Side chains at the interface of a minibinder and a RiboL-PSP-HEPN protein

The surface that the binder covered consisted of exposed beta strands, their neighboring loops and a largely nonpolar stretch at the amino terminus. It belonged to the target, a RiboL-PSP-HEPN domain-containing protein from Limnohabitans.

Target sequence: MDFVPKQLRDQWAPVVGNFIIEFGHIESAVKEVVRLSCLPSQFEVLRTLNFIKVADLAEAALKDWNAESFQIIKEAFSEINYIAKRRNIVAHNGFSIAVYESNDGDGMRYEIGMTAAYKAKDIFLQIKDLEQDTKSLTEIHEKIVDWIPPNRYELSKN

Starting binder, 64 residues: KIYIIHIDFFNDELYATQYDDDRVVFVKIPADDFESLDFEEYILFIIRTVFSKLGLSDFLRFFR

This is the structural model for those sequences.
Amino acid sequence: MDFVPKQLRDQWAPVVGNFIIEFGHIESAVKEVVRLSCLPSQFEVLRTLNFIKVADLAEAALKDWNAESFQIIKEAFSEINYIAKRRNIVAHNGFSIAVYESNDGDGMRYEIGMTAAYKAKDIFLQIKDLEQDTKSLTEIHEKIVDWIPPNRYELSKN
Amino acid sequence: KIYIIHIDFFNDELYATQYDDDRVVFVKIPADDFESLDFEEYILFIIRTVFSKLGLSDFLRFFR
């Protein structure tokens, strides 16, 4: 028996799926930047690092290649790191119900979301949060691709 | 106050694991009670069951 109503699953599954897919695109793009920034023997070691460290290396490389875009690159990677923490919540947790007293009136309200149970006070992710994160990841992915100078692909052949 | 009810599956039973002081409370919800509910009825049933178990039944009057 499935006690999660079909409506809840149908509402969340596409949103979660799109978010995970788009985060995967960021992971691939970040790893590609690192590959293009170093020797093949160095990459064999670096590719085993956790995502945050690989992302830090990618940020540094993109900043070196695009000095005029330093601040925009910094902001994009700050957003990636923020979203990475939210991706971990989605990957490891089920649904929760937040119940609270309404600020607008005289009743209790509830919301459906995802959170680590013992950290619910810090992060409670709703559908709209994941939709916005997915949109941000799509935009950042396009920027990362544009920030790779074409000549880095020629250098990487050697 | 914000109350968090974390929904876990265990042996075909529903468990809620959150109270506002971060204590874990397990609430067993019979399967027969939610097979016929729509989405909102299902969620409200869980909330009512958990709050009743926790001695918070007075707050149930405020749900619409």

The binder's first strand formed backbone hydrogen bonds with target Phe95, Ile97 and Val99, while its helices laid nonpolar side chains against the target's strands and amino terminus. All structures and outcomes were computed, and none was measured in a laboratory. Each trial mutated the best binder so far, called the template.

Trial 1 made the mutation Ile46Met in the binder's first helix, where isoleucine rested on target Ile97. It was predicted to weaken binding. The binder could no longer be placed reliably, so no new contacts could be read. Flexible methionine may have filled the space less well than a branched side chain.

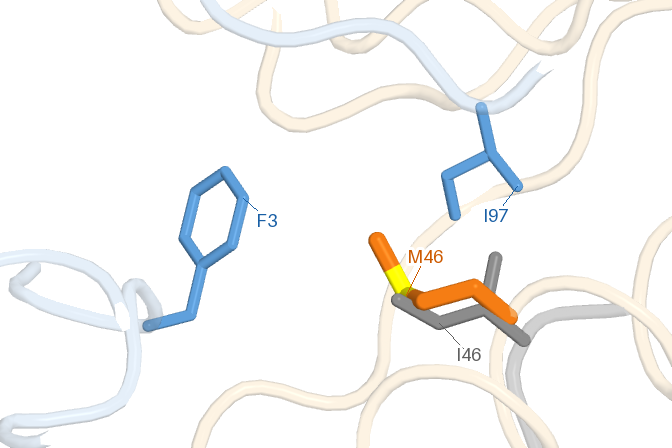
Binder Ile46Met beside target Phe3 and Ile97, with the old side chain in gray, the new one in orange and target residues in blue. The close-ups each come from a single predicted structure, whose polar contacts are dashed; some don't hold up in repeat predictions, and the text doesn't count them.

Trial 2 tested the same contact with target Ile97 using Ile46Leu. The predicted effect on binding was neutral, and the template stayed. Leucine still met Ile97, although binder Ala31 lost target Met1. Isoleucine and leucine are both compact and branched, which may explain why they were interchangeable here while methionine was not.

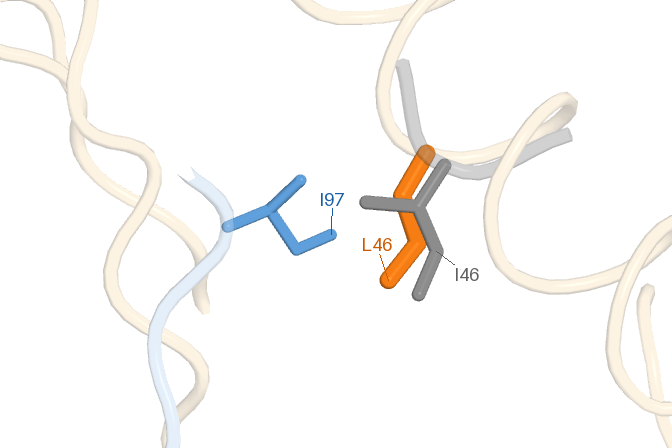
Binder Ile46Leu beside target Ile97.

Trial 3 concerned Ile43Met, about one helical turn away, where isoleucine lay against target Ile97, Tyr110 and Ile112. Relative to the template, the predicted affinity was neither raised nor lowered. Methionine kept those partners, suggesting that this site was more accommodating than position 46. The mutation was not retained.

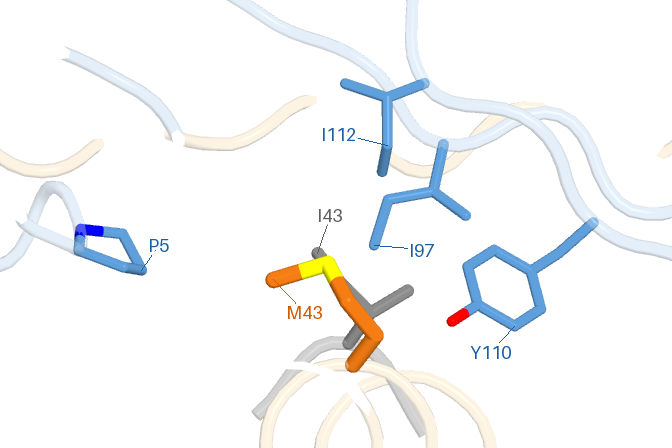
Binder Ile43Met among target Pro5, Ile97, Tyr110 and Ile112.

Trial 4 combined Asp8Glu in the first strand with Gln18Arg in the second, replacing residues that had no stable contact with the target. The pair had essentially no effect on modelled binding and was left behind. Neither new residue found a partner, so the extra length and charge probably had little to act on.

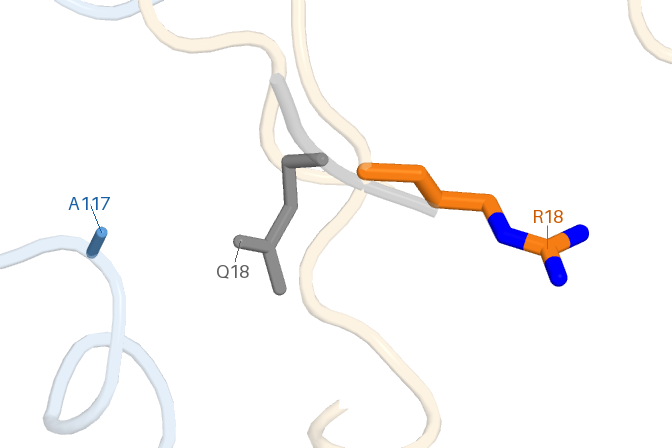
Binder Gln18Arg shown with target Ala117.

Trial 5 paired Glu13Lys, at a second-strand position that grazed target Phe3, with Ile47Tyr, where the first helix pressed on target Ile97, Val99 and Tyr110. The prediction was strongly unfavorable, and the pair was rejected. No dependable arrangement of the complex emerged, and this trial alone could not separate the charge reversal from the added bulk.

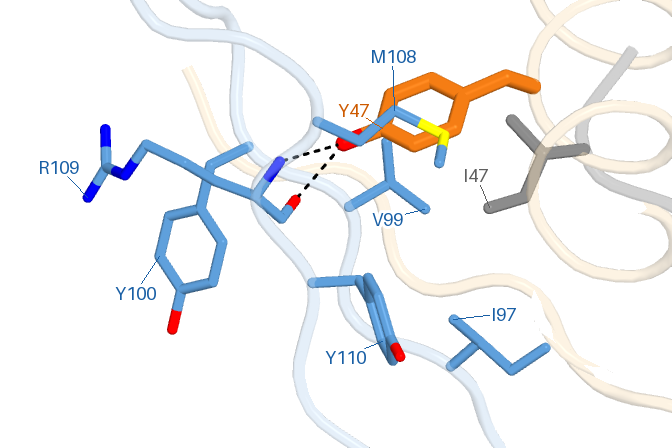
Binder Ile47Tyr, one of the paired mutations, near target Ile97, Val99, Met108 and Tyr110.

Trial 6 took Ile47Tyr by itself, again over target Ile97, Val99 and Tyr110. Compared with the template, the predicted affinity was greatly lowered, and isoleucine stayed. The binder's placement was again uncertain. Tyrosine was therefore sufficient for a large loss, probably because its ring and polar hydroxyl did not fit between the helix and the target's strands.

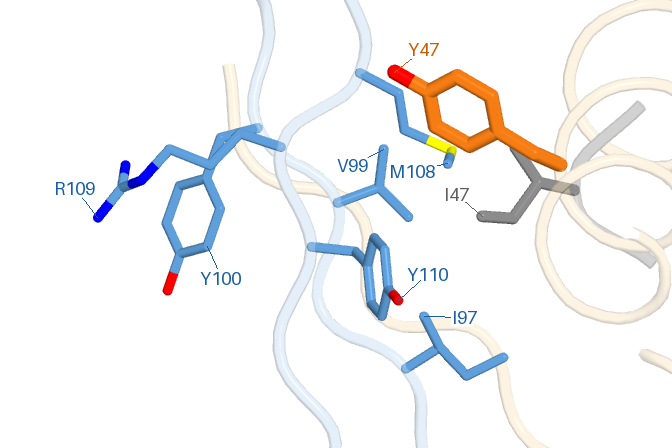
Binder Ile47Tyr alone, near target Ile97, Val99, Met108 and Tyr110.

Trial 7 introduced His6Gln in the first strand, where histidine hydrogen-bonded to target Ser96 and leaned on Ala117. It had no appreciable effect on predicted binding and was not kept. Glutamine only brushed target Phe95 and Ser96, which suggested that the histidine's hydrogen bond contributed little.

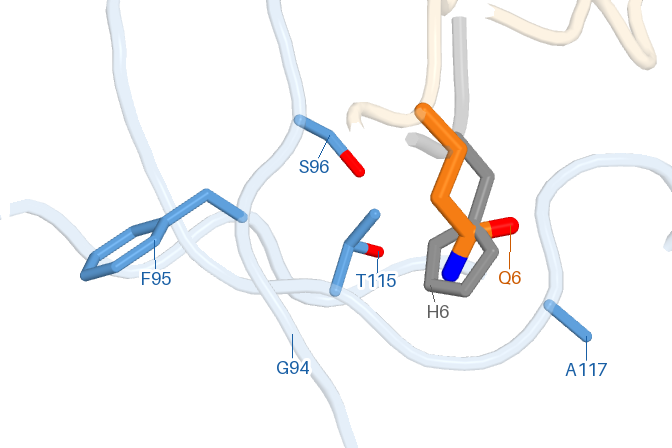
Binder His6Gln near target Phe95, Ser96, Thr115 and Ala117.

Trial 8 used Ile43Val to shorten the side chain lying on target Ile97, Tyr110 and Ile112. The computed effect was neutral, leaving the template unchanged. Valine reached the same residues. Since methionine had also been tolerated, exact shape seemed to matter little among these nonpolar side chains.

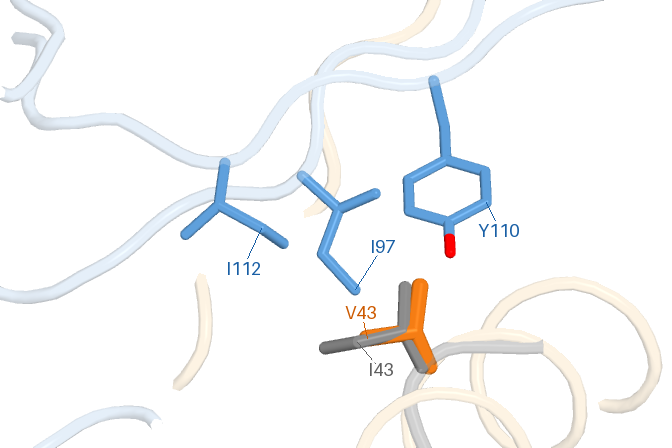
Binder Ile43Val against target Ile97, Tyr110 and Ile112.

Trial 9 turned to Arg64Asn at the binder's carboxyl terminus, where arginine had no lasting partner on the target. The expected affinity was neither higher nor lower than the template's, and arginine stayed. Asparagine found no partner either, as might be expected of a chain end outside the interface.

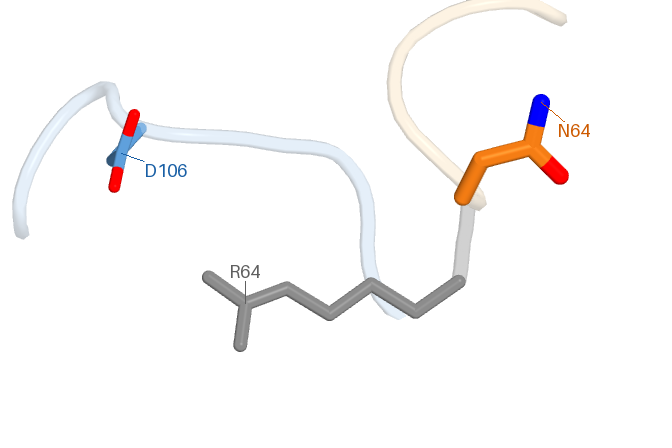
Binder Arg64Asn shown with target Asp106.

Trial 10 made Tyr42Phe in the first helix, where tyrosine lay against target Phe3 and Pro5 and hydrogen-bonded to the Phe3 backbone. The mutation improved predicted binding and gave a new template. Phenylalanine itself held no steady contact in this model. Elsewhere, binder His6 and Tyr19 gained target Tyr118 and binder Ile2 gained target Ala120, while some contacts with target Met1 and Ala117 disappeared. Removing the hydroxyl may have let the partners settle differently.

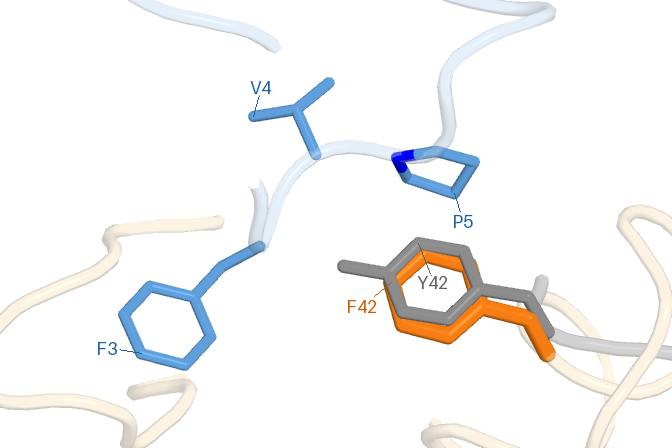
Binder Tyr42Phe beside target Phe3, Val4 and Pro5.

Trial 11 placed Ala31Arg in a binder loop, where alanine now had no consistent target contact. The prediction was favorable, and the mutation joined the template. Arginine lay against target Phe3, and binder His6 gained target Thr115. The long side chain probably bridged a gap that alanine could not, and both its methylene groups and its flat guanidinium group suit an aromatic neighbor.

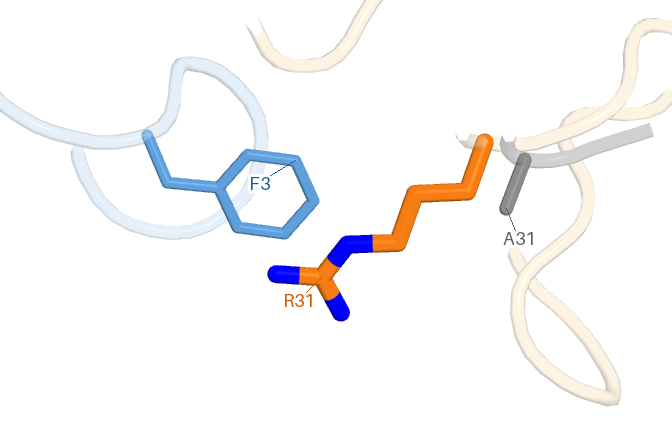
Binder Ala31Arg beside target Phe3.

Trial 12 combined Lys1His with Phe39Val. The terminal lysine skimmed target Val99, Tyr100 and Glu101, and the first-helix phenylalanine sat on target Val4 and Leu8. Relative to the template, the predicted affinity was lowered, and both were discarded. Histidine gained packing and a backbone hydrogen bond with target Glu101, but valine reached only target Gln7. The lost nonpolar packing may have outweighed the gains, although neither mutation was tested alone.

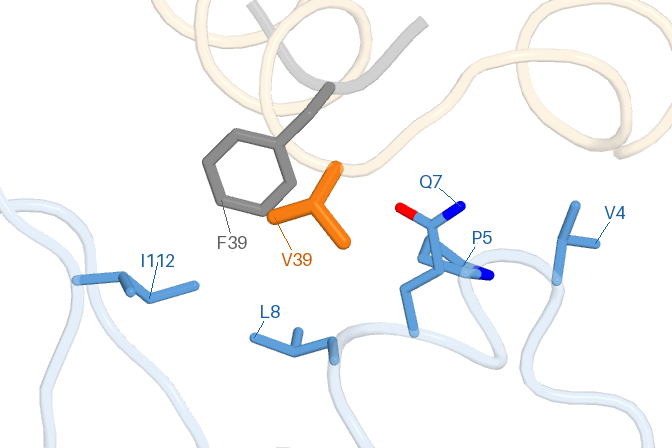
Binder Phe39Val near target Val4, Gln7, Leu8 and Ile112.

Trial 13 made Tyr3Leu at a first-strand position whose backbone hydrogen-bonded to target Val99. It weakened modelled binding and was dropped. Leucine preserved that bond and no other contact changed, so the contacts did not explain the loss.

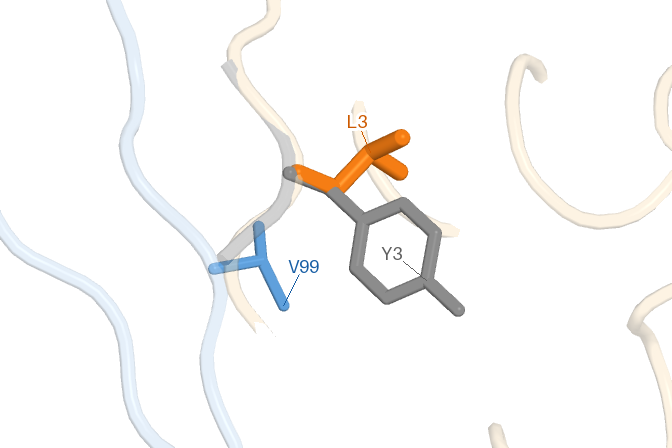
Binder Tyr3Leu beside target Val99.

Trial 14 joined Phe34Leu, in a loop touching target Phe3 and Pro5, with Leu44Lys, where the first helix touched target Tyr110. The computed effect was favorable, and both entered the template. Leucine made only glancing contact with target Phe3, and lysine had no stable partner. This reduced contact did not account for the gain, and neither mutation could be credited separately.

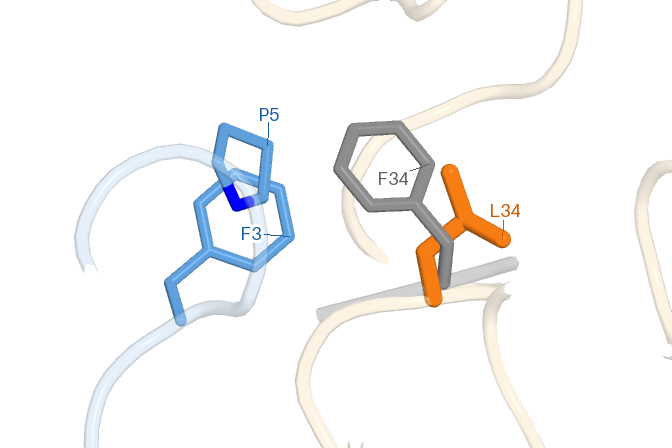
Binder Phe34Leu beside target Phe3 and Pro5.

Trial 15 brought together Lys1Arg and Ile7Gln. The lysine lightly touched target Val99, Tyr100 and Glu101, while the first-strand isoleucine met target Phe95 through both packing and a backbone hydrogen bond. The predicted affinity fell far below the template's, and the pair was rejected. Arginine behaved much like lysine, whereas glutamine kept the backbone bond but lost the packing. Binder Ile4 and Phe9 also lost target Phe124 and Phe3, respectively. A polar amide in a nonpolar site was a plausible cause, though it was not isolated.

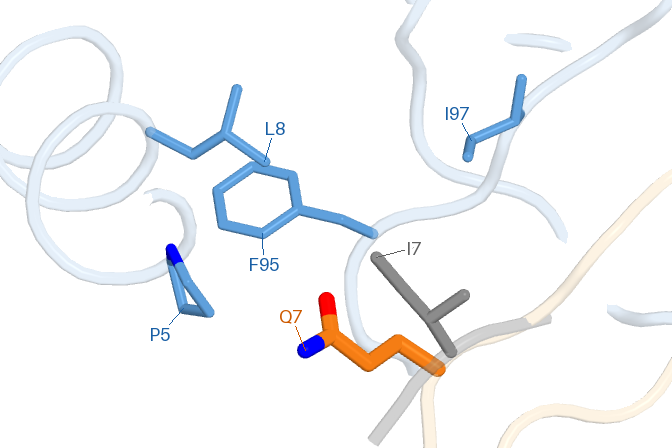
Binder Ile7Gln among target Pro5, Leu8, Phe95 and Ile97.

Trial 16 made Phe42Trp, enlarging a ring that by now rested on target Val4 and Pro5. It greatly weakened predicted binding and was not kept. Tryptophan retained only Pro5, and neighboring binder Phe39 lost target Val4 and Ile112. Despite some new contacts nearby, the larger ring probably disturbed the fit around the target's amino terminus.

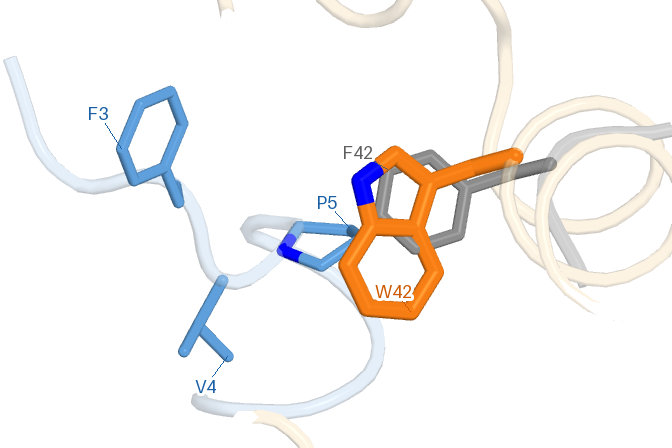
Binder Phe42Trp beside target Phe3, Val4 and Pro5.

Trial 17 paired Phe9Pro, where the first strand contacted target Phe3 and Pro5, with Phe63Leu, where the binder's tail covered target Val99 and Met108. The prediction was strongly unfavorable, so the template stood. Proline had no persistent contact, and leucine merely grazed target Met108 and Tyr110. Either lost ring could have mattered, and proline, which lacks a backbone amide hydrogen, may also have distorted the strand.

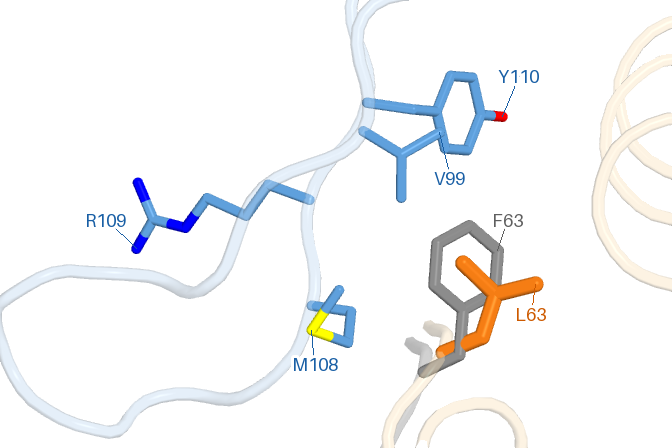
Binder Phe63Leu near target Val99, Met108, Arg109 and Tyr110.

Trial 18 concerned Phe39Ile and Phe51Leu in the first helix. Binder Phe39 lay against target Val4, Leu8 and Ile112, and binder Phe51 against target Val99 and Met108. Relative to the template, the computed affinity was sharply lowered, and neither was retained. Isoleucine kept only target Leu8, and leucine had no regular partner. The smaller side chains apparently lacked the reach of the rings, though their shares of the loss were unknown.

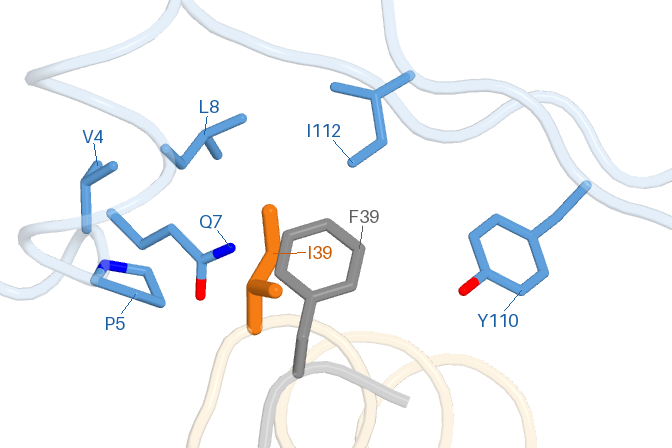
Binder Phe39Ile near target Val4, Leu8, Tyr110 and Ile112.

Trial 19 made Phe42Tyr, restoring the hydroxyl to the ring on target Val4 and Pro5. It weakened predicted binding, and phenylalanine stayed. Tyrosine touched target Phe3, Val4 and Pro5 without its original hydrogen bond. The extra contact brought no benefit, and the agreement with trial 10 suggested that this site preferred a ring without a polar tip.

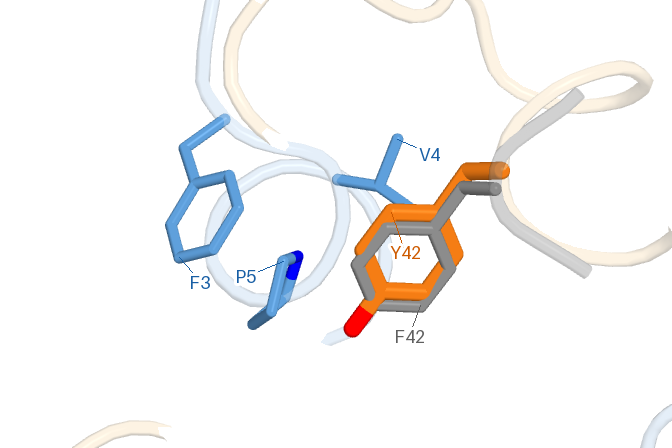
Binder Phe42Tyr beside target Phe3, Val4 and Pro5.

The best design was therefore the template from trial 14, carrying Ala31Arg, Phe34Leu, Tyr42Phe and Leu44Lys. It was predicted to bind far better than the starting design, and its interface was modelled with confidence.

Final binder sequence: KIYIIHIDFFNDELYATQYDDDRVVFVKIPRDDLESLDFEEFIKFIIRTVFSKLGLSDFLRFFR

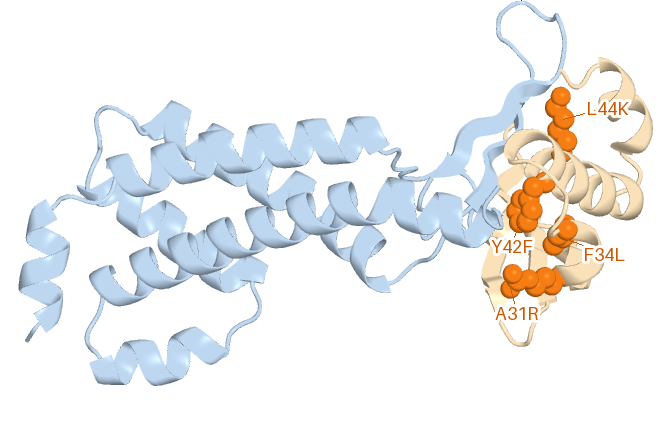
The whole final complex, with the target in pale blue, the binder in pale orange and side chains that differ from the start as orange spheres.

Overall, the predictions favored a binder that paired its backbone at positions 3, 5 and 7 with target Val99, Ile97 and Phe95 and surrounded that pairing with nonpolar side chains. Tyrosine was preferred to leucine at binder position 3, and the best design kept isoleucine at 7. Over the target's strands, binder position 43 accepted isoleucine, valine or methionine, position 46 suited isoleucine or leucine, and position 47 strongly favored isoleucine over tyrosine.

Against the target's amino terminus, the predictions favored phenylalanine at binder position 42 and arginine at 31. Binder Leu34 and Lys44 were supported only as a pair, and the case for keeping phenylalanine at 9, 39, 51 and 63 also rested on paired mutations. The changes to avoid were methionine at 46, tyrosine at 47, tyrosine or tryptophan at 42 and, less certainly, a polar side chain at 7, proline at 9 or smaller replacements for those interface phenylalanines.